Researcher: The target is the flagellar protein FlgN: MGHHVTLENLIAAELEEVQRLLALLSQEQDALIDRQFDRVSQLIDAKSAALQQLELASTQRAQYCAAQALQSVDAIEAALGPAVQIWFDLLQNAKLAETMNRTNGQLIKTHEEVNQYLMSTLAAQRNPNVGYSADGKLSQLTSISRPFDRA

The starting design is a 91-residue minibinder: SDDDSIDDLLEDIVDLLEDNPEDIEDLYLKFKSKLNEFEDDDDDEDDDEDREILEFARQILQILKAAVSNNPLFPFLFRLIRQLDNQQPQQ

Backbone model:
């Protein structure tokens, strides 16, 4: 029957989407560490598409669970039976993706902060009056990512 | 404008970054707009420092774009993990 859907099949599809997102996040992290911001920009559309597919798969699983009254720990365990490991795989991969995204967000913030500091310093050097306001308020722009001028 | 000089761009960008906008997408869009206005032909004197400053501003724009792209993943992954963890089978 072409309408047979199982919880295991829905989780497997969702796991594939989490793994695809995780691979993209890993590539993003490598590019952020290497300051290859063109590569970071090139990943954005793929990340957005991967999130969209993951959102769809996650919604399909949640709707299936609600329709089948699979909302308790015991009910889900019974429905998966010998395939219960796939739930743990999904959870572990989702946690890895969350950690990677949080780490990438911190790398992005550091680059942003250094770049803001360098811009403020460069502006002050080109116009010395910019850096003088209330005893160095410009210099209190802390947490600025410094841009990299190395090729 | 008269002075589409790199100094005006620097001042505008520093002002945007100092405001510390809480909405990173709004910051990205305003930064992009300022850079586009500058690059609309003005001139370009052939100054190596100006070219380096423009490349630097473009890197900042790419960093802000990355920050915007990062935002939707946070609430989704948080909710996904909570749902899966709360319903976790006993094995």
């Amino acid at each position: 029957m072409g309408h047979h859907v199982t919880l295991e099949n829905l989780i497997a599809a969702e796991l594939e989407e989490v793994q695809r997102l995780l691979a993209l996040l890993s590539q993003e992290q490598d590019a952020l560490i290497d300051r290859q911001f063109d590569r970071v920009s090139q990943l954005i559309d793929a990340k957005s598409a991967a999130l969209q597919q993951l959102e769809l798969a996650s919604t399909q699983r949640a709707q299936y669970c609600a329709a089948q009254a699979l909302q308790s720990v015991d009910a889900i365990e019974a429905a998966l039976g010998p395939a219960v490991q796939i739930w743990f795989d999904l959870l572990q991969n989702a946690k890895l993706a969350e950690t990677m995204n949080r780490t990438n967000g911190q790398l992005i913030k550091t680059h942003e902060e250094v770049n803001q500091y360098l811009m403020s310093t460069l502006a002050a050097q080109r116009n010395p009056n910019v850096g003088y306001s209330a005893d160095g308020k410009l210099s209190q722009l802390t947490s600025i990512s410094r841009p990299f001028d190395r090729a | 404008s008269d002075d589409d000089s790199i100094d005006d761009l620097l001042e505008d960008i520093v002002d945007l970054l100092e405001d510390n906008p809480e909405d990173i997408e709004d910051l990205y869009l305003k930064f992009k707009s300022k850079l586009n206005e500058f690059e609309d032909d003005d001139d370009d004197e052939d100054d190596d420092e100006d070219r380096e400053i423009l490349e630097f501003a473009r890197q900042i724009l790419q960093i802000l774009k990355a920050a915007v792209s990062n935002n939707p993943l946070f609430p989704f992954l948080f909710r996904l993990i909570r749902q899966l963890d709360n319903q976790q089978p006993q094995q």

Where does it sit?

Modeller: Its long third helix lies along the target's helices, running from target R126 and M119, past F37, I108 and N101, to A94 and W87. Binder helix 1 adds contacts around target M119, and the binder's tail loop reaches target W87. All structures and binding effects here are computed predictions, with no laboratory measurement behind them.

Researcher: The starting design is the current lead. Is binding up, down or flat with the binder mutations E11->K, F56->L and N70->S?

Modeller: Flat, by prediction. Binder position 11, in helix 1, has no lasting contact with either charge. In helix 3, leucine 56 keeps the ring's contacts with target L118 and M119 and adds N115. Serine 70 trades a hydrogen bond to target N101 and contact with I108 for a hydrogen bond to K47.

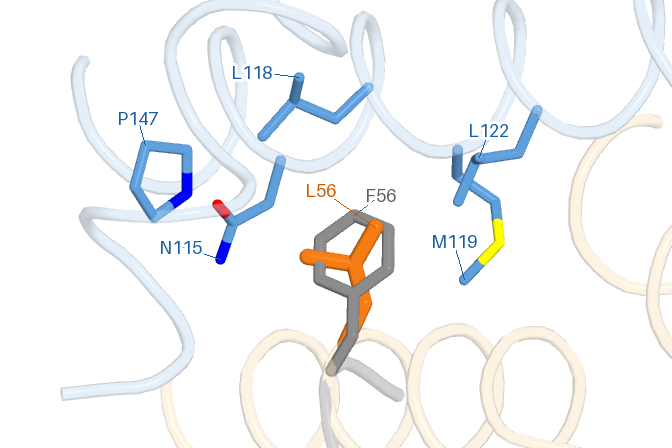
F56->L beside target N115, L118 and M119, with the old side chain gray, the new one orange and target residues blue. In every panel, a dashed line is a polar contact in that particular model; the description keeps to bonds found in a majority of the models.

Researcher: How does a step with I63->H, Q83->R and Q87->F rank against the current lead?

Modeller: Below it in predicted binding. Histidine 63, in helix 3, hydrogen-bonds to target N115 but loses I108, H111 and E112. Farther along, arginine 83 loses the hydrogen bond to target R61 and brings a like charge near it. In the tail, phenylalanine 87 swaps a bond to target Q71's backbone for wider packing. Any of these could contribute.

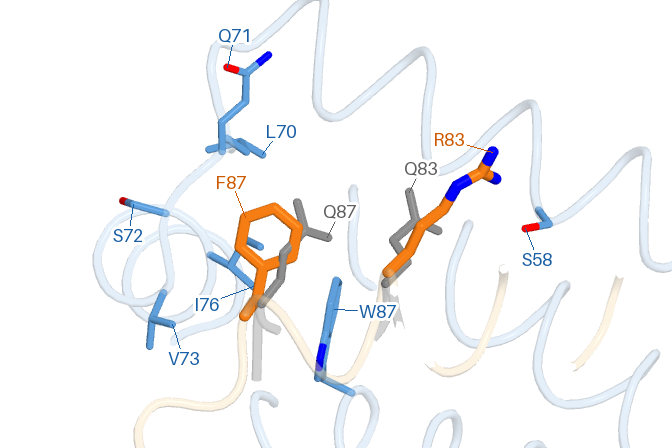
Q87->F and Q83->R with target S58, Q71, I76 and W87.

Researcher: Just F56->L and N70->S: keep or toss?

Modeller: Either, as predicted binding holds, so the lead stays. Leucine 56 again meets target N115, L118 and M119, while serine 70 only grazes its neighbours. This suggests that neither the ring nor the asparagine is essential, and that E11->K matters little.

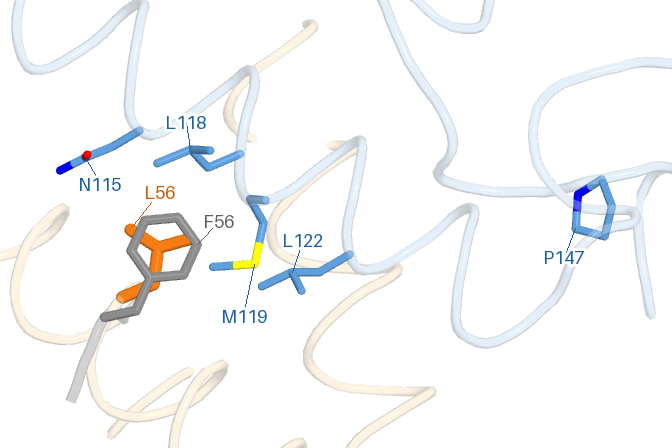
F56->L with target N115, L118, M119 and L122.

Researcher: In which direction do F56->I, N70->H and L77->H push binding?

Modeller: Downward, in the prediction. Isoleucine 56 retains only target M119, while histidine 70 bonds to target N101's backbone and rests against G105 and I108. Binder L77, in helix 3, lies against target A97 and E98, whereas histidine there finds no stable partner. Losing that nonpolar contact is a plausible cause, though it isn't isolated.

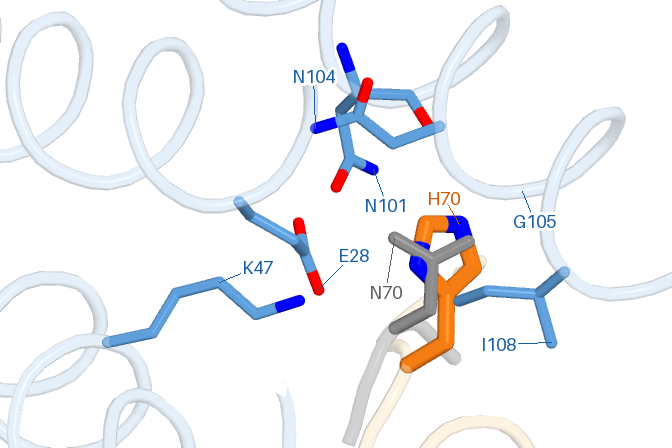
N70->H with target N101, G105 and I108.

Researcher: Would A57->Y with Q87->T make the binder better?

Modeller: Probably not; predicted binding is worse. Tyrosine 57, in helix 3, presses on target M119, which alanine only brushes. Threonine 87 keeps target I76 and W87 but loses the bond to Q71's backbone. Added bulk or the lost bond might be responsible, but the contacts don't settle it.

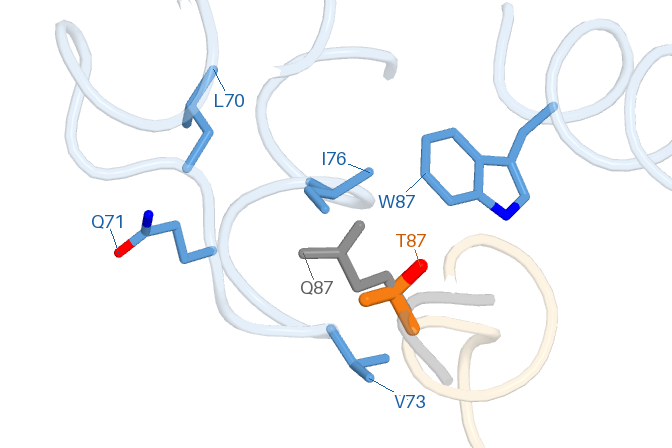
Q87->T with target Q71, I76 and W87.

Researcher: Up, down or flat for I24->L, A57->S and A67->L?

Modeller: Down, as computed. Binder position 24, in helix 2, loses a faint touch on target E112, and serine 57 skims target M119 as alanine does. Leucine 67, in helix 3, gains packing against target I108 and E112, while binder L73 slips off target L25. These small changes give no clear explanation.

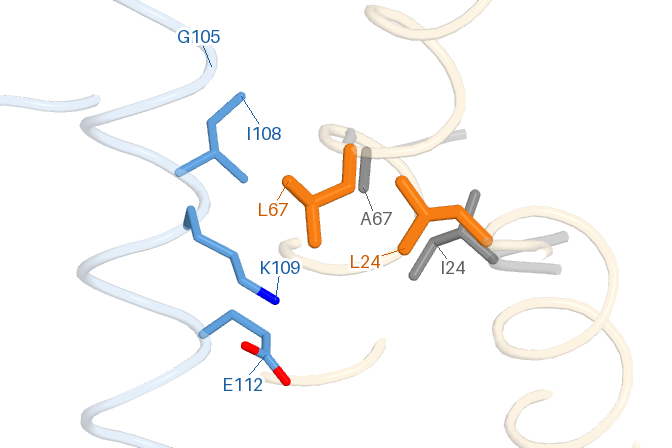
A67->L and I24->L with target G105, I108 and E112.

Researcher: Where do F56->T, L73->I and L77->K rank against the current lead?

Modeller: Below it in modelled binding, and the binder shifts position. Threonine 56 still reaches target L118 and M119 and adds L122. Isoleucine 73, in helix 3, loses target L21 and L25, and lysine 77 makes no lasting contact. As with histidine, a polar side chain at 77 seems a poor substitute for leucine, although the other mutations may share the blame.

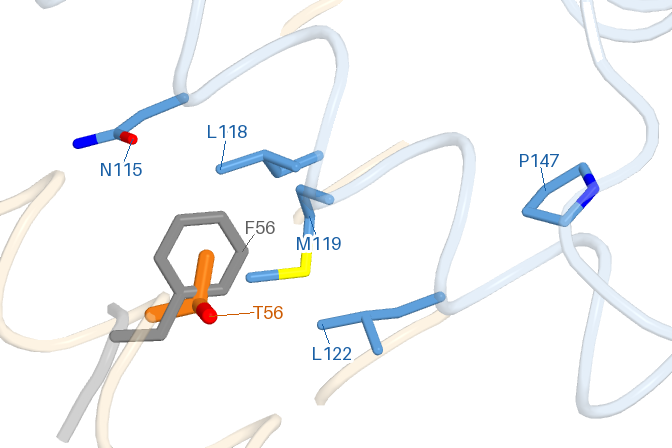
F56->T with target L118, M119 and L122.

Researcher: I63->L with A67->L: keep or toss?

Modeller: Either; binding is predicted to be unaffected, so the starting design still leads. Leucine 63 preserves contact with target F37, I108, H111 and E112, as suits a similar hydrophobic side chain. Leucine 67 meets target G105 and I108, so it appears tolerable, at least in this pairing.

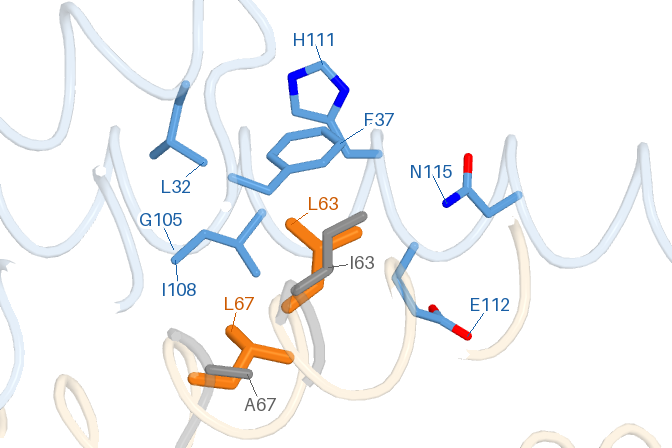
I63->L and A67->L with target F37, G105, I108, H111 and E112.

Researcher: Which way do F74->Q, L80->Y and Q87->I push binding?

Modeller: Upward, by prediction, and all three carry forward in the new current lead. In helix 3, glutamine 74 replaces a ring lying on polar residues with hydrogen bonds to target E98, N101 and the backbone of R102. Leucine 80 meets only target A94, whereas tyrosine also reaches V18, L54 and S58 and hydrogen-bonds to E14. Isoleucine 87 keeps just target W87. The better-matched chemistry at 74 and 80 probably explains the gain, but neither is tested alone.

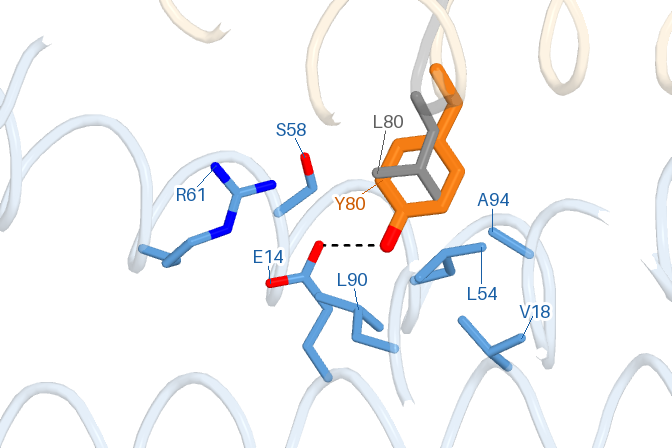
L80->Y with target E14, V18, L54, S58 and A94.

Researcher: Would F56->L and L77->F improve on that?

Modeller: Probably not; predicted binding looks unchanged. Leucine 56 keeps the same partners. Phenylalanine 77 adds target L21, L25 and A97, but binder L73 loses target L21 and binder N70 loses its bond to target N101's backbone. The gains and losses may cancel.

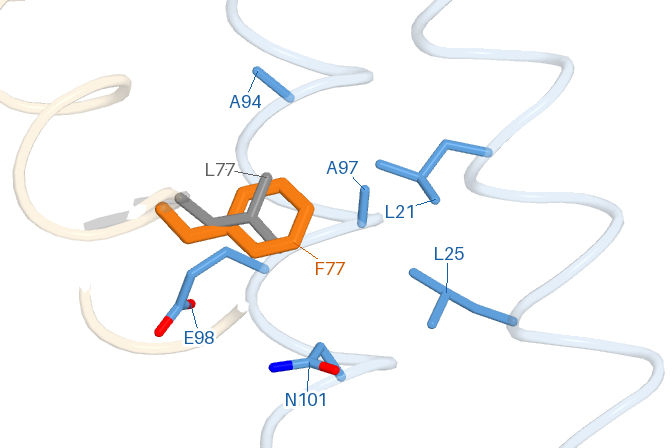
L77->F with target L21, L25, A97, E98 and N101.

Researcher: Is binding up, down or flat with E18->G, L77->F and D85->I?

Modeller: Flat, as modelled. Glycine 18, in helix 1, gives up only glancing contacts, and isoleucine 85, late in helix 3, settles against target L91. Phenylalanine 77 makes the same trade as before, and binder Q74 loses its bond to target E98. The extra hydrophobic surface brings no evident benefit.

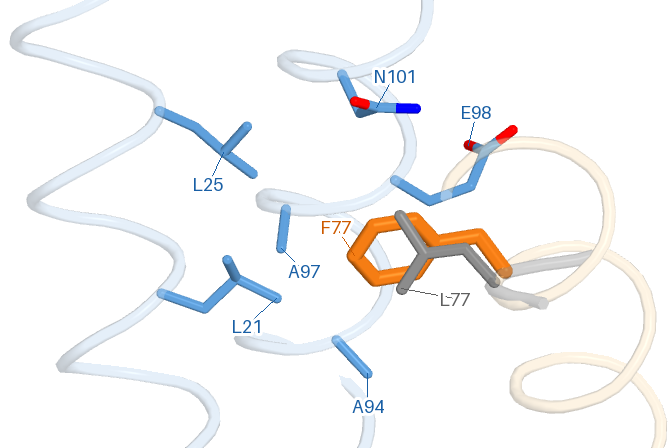
L77->F amid target L21, L25, A94 and A97.

Researcher: How should E18->A, E49->D and I87->G be ranked against the current lead?

Modeller: Level with it in predicted binding. Alanine 18 stays peripheral. The shorter aspartate 49, in helix 3, loses the salt bridge to target R126, perhaps cheaply because binder D7 and D50 also pair with it. Glycine 87 gives up target W87, suggesting that this tail side chain is dispensable.

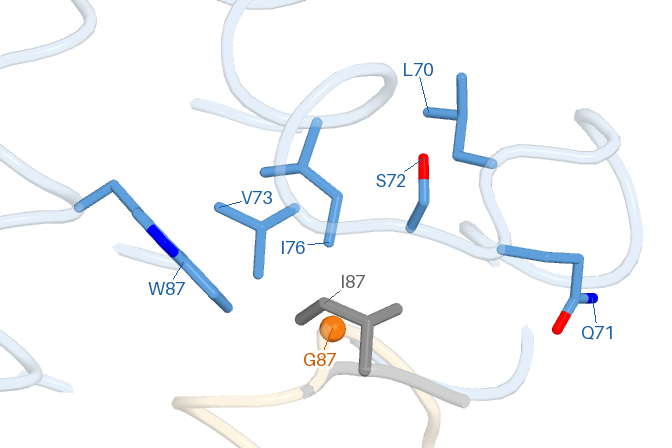
I87->G with target Q71, S72, V73, I76 and W87.

Researcher: L77->M, L84->Q and I87->N: keep or toss?

Modeller: Toss; predicted binding is far worse. Binder L84, in helix 3, nestles against target W87, L90 and L91, and glutamine retains only L91. Asparagine 87 leaves the target, methionine 77 trades target N101 for A94, and binder Q74 loses target R102. Since glycine is tolerated at 87, I suspect the polar amide at 84, facing a hydrophobic patch, though this step cannot separate the three.

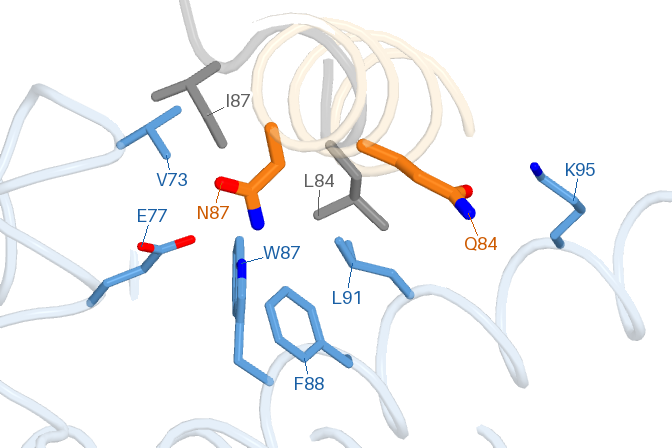
L84->Q and I87->N near target W87, F88 and L91, with the old binder laid onto the new pose.

Researcher: In which direction do E45->I and Q62->N move binding?

Modeller: Nowhere; the prediction stays put. Binder position 45 is in a loop and engages the target in neither form. Asparagine 62, in helix 3, keeps target F37 but drops the hydrogen bonds to D38 and S41, so those bonds seem to add little.

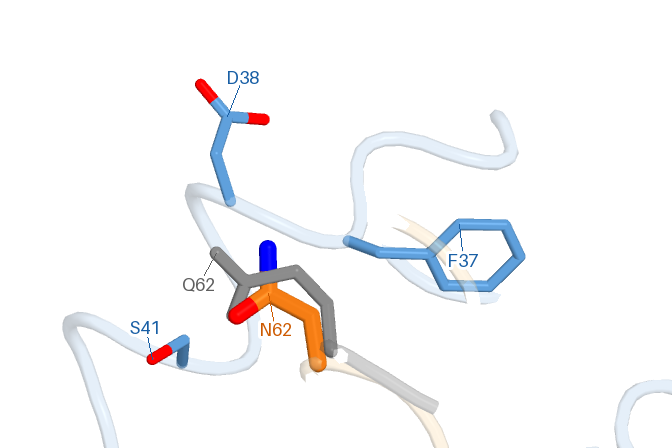
Q62->N with target F37, D38 and S41.

Researcher: Would I53->W and L73->V make the binder better?

Modeller: Probably, yes; predicted binding improves, and this becomes the current lead. Isoleucine 53, in helix 3, touches target L122 and R126, and tryptophan's broad ring also covers M119 and A123. Valine 73 keeps target L51 and N101 but loses L21. The tryptophan is the likelier contributor, though the two mutations arrive together.

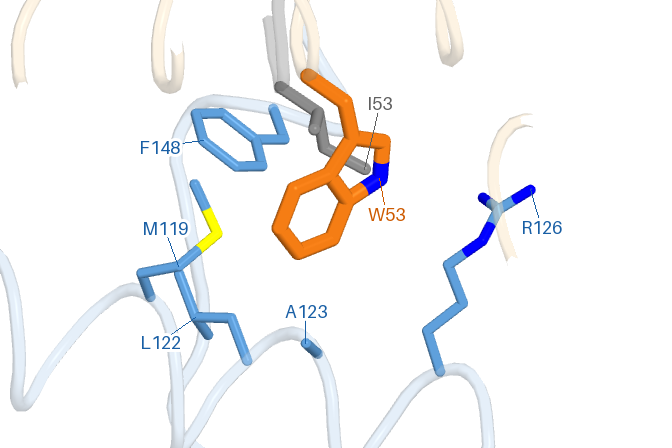
I53->W with target M119, L122, A123 and R126.

Researcher: Up, down or flat with F76->Y and L77->F?

Modeller: Down, by prediction. Tyrosine 76, in helix 3, keeps target L51 and L54 but loses E55. Phenylalanine 77 adds target L21, L51 and N101, yet binder Y80 loses target V18, and binder helix 1 loses contacts with target Q116 and M119. L77->F appears in two level steps, so the new hydroxyl may be at fault, or the ring at 77 may fit less well among these changed neighbours.

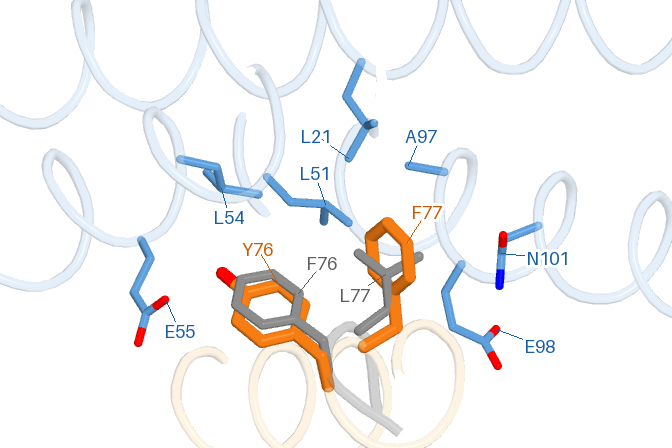
L77->F and F76->Y with target L21, L51, L54, E55 and A97.

Researcher: Which design is best overall?

Modeller: The one carrying I53->W, L73->V, F74->Q, L80->Y and Q87->I. It is predicted to bind better than the start, with a confidently modelled interface: SDDDSIDDLLEDIVDLLEDNPEDIEDLYLKFKSKLNEFEDDDDDEDDDEDREWLEFARQILQILKAAVSNNPVQPFLFRYIRQLDNIQPQQ

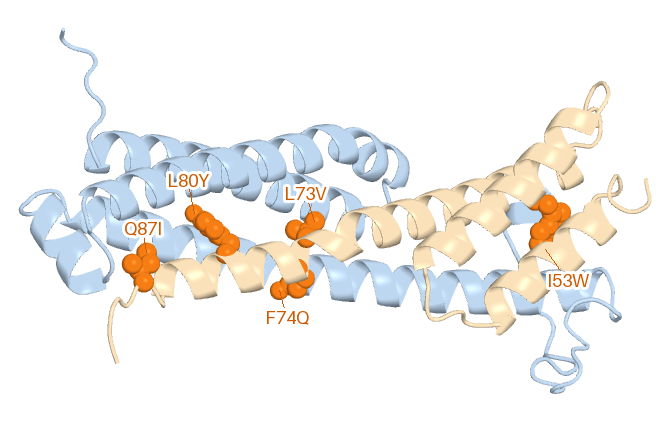
The final complex, with the target pale blue, the binder pale orange and side chains that differ from the start as orange spheres.

Researcher: What does this target want from a binder?

Modeller: The predictions favor a long helix with hydrophobic anchors and well-placed polar groups, though each position's role is inferred from grouped mutations. They favor large aromatics at binder 53, over target M119 to R126, and at binder 80, where tyrosine both packs and bonds to target E14. Glutamine suits binder 74, facing target E98, N101 and R102. Binder 63 suits isoleucine or leucine, 76 phenylalanine, and 77 and 84 leucine, while acidic residues complement target R126. Binder 56, 62, 70 and 87 allow some latitude.

The predictions argue against polar replacements at binder 63, 77 and especially 84, and against pairing tyrosine 76 with phenylalanine 77. They do not reward bulk for its own sake, as larger side chains at binder 57, 67 and 77 add contacts without any predicted gain.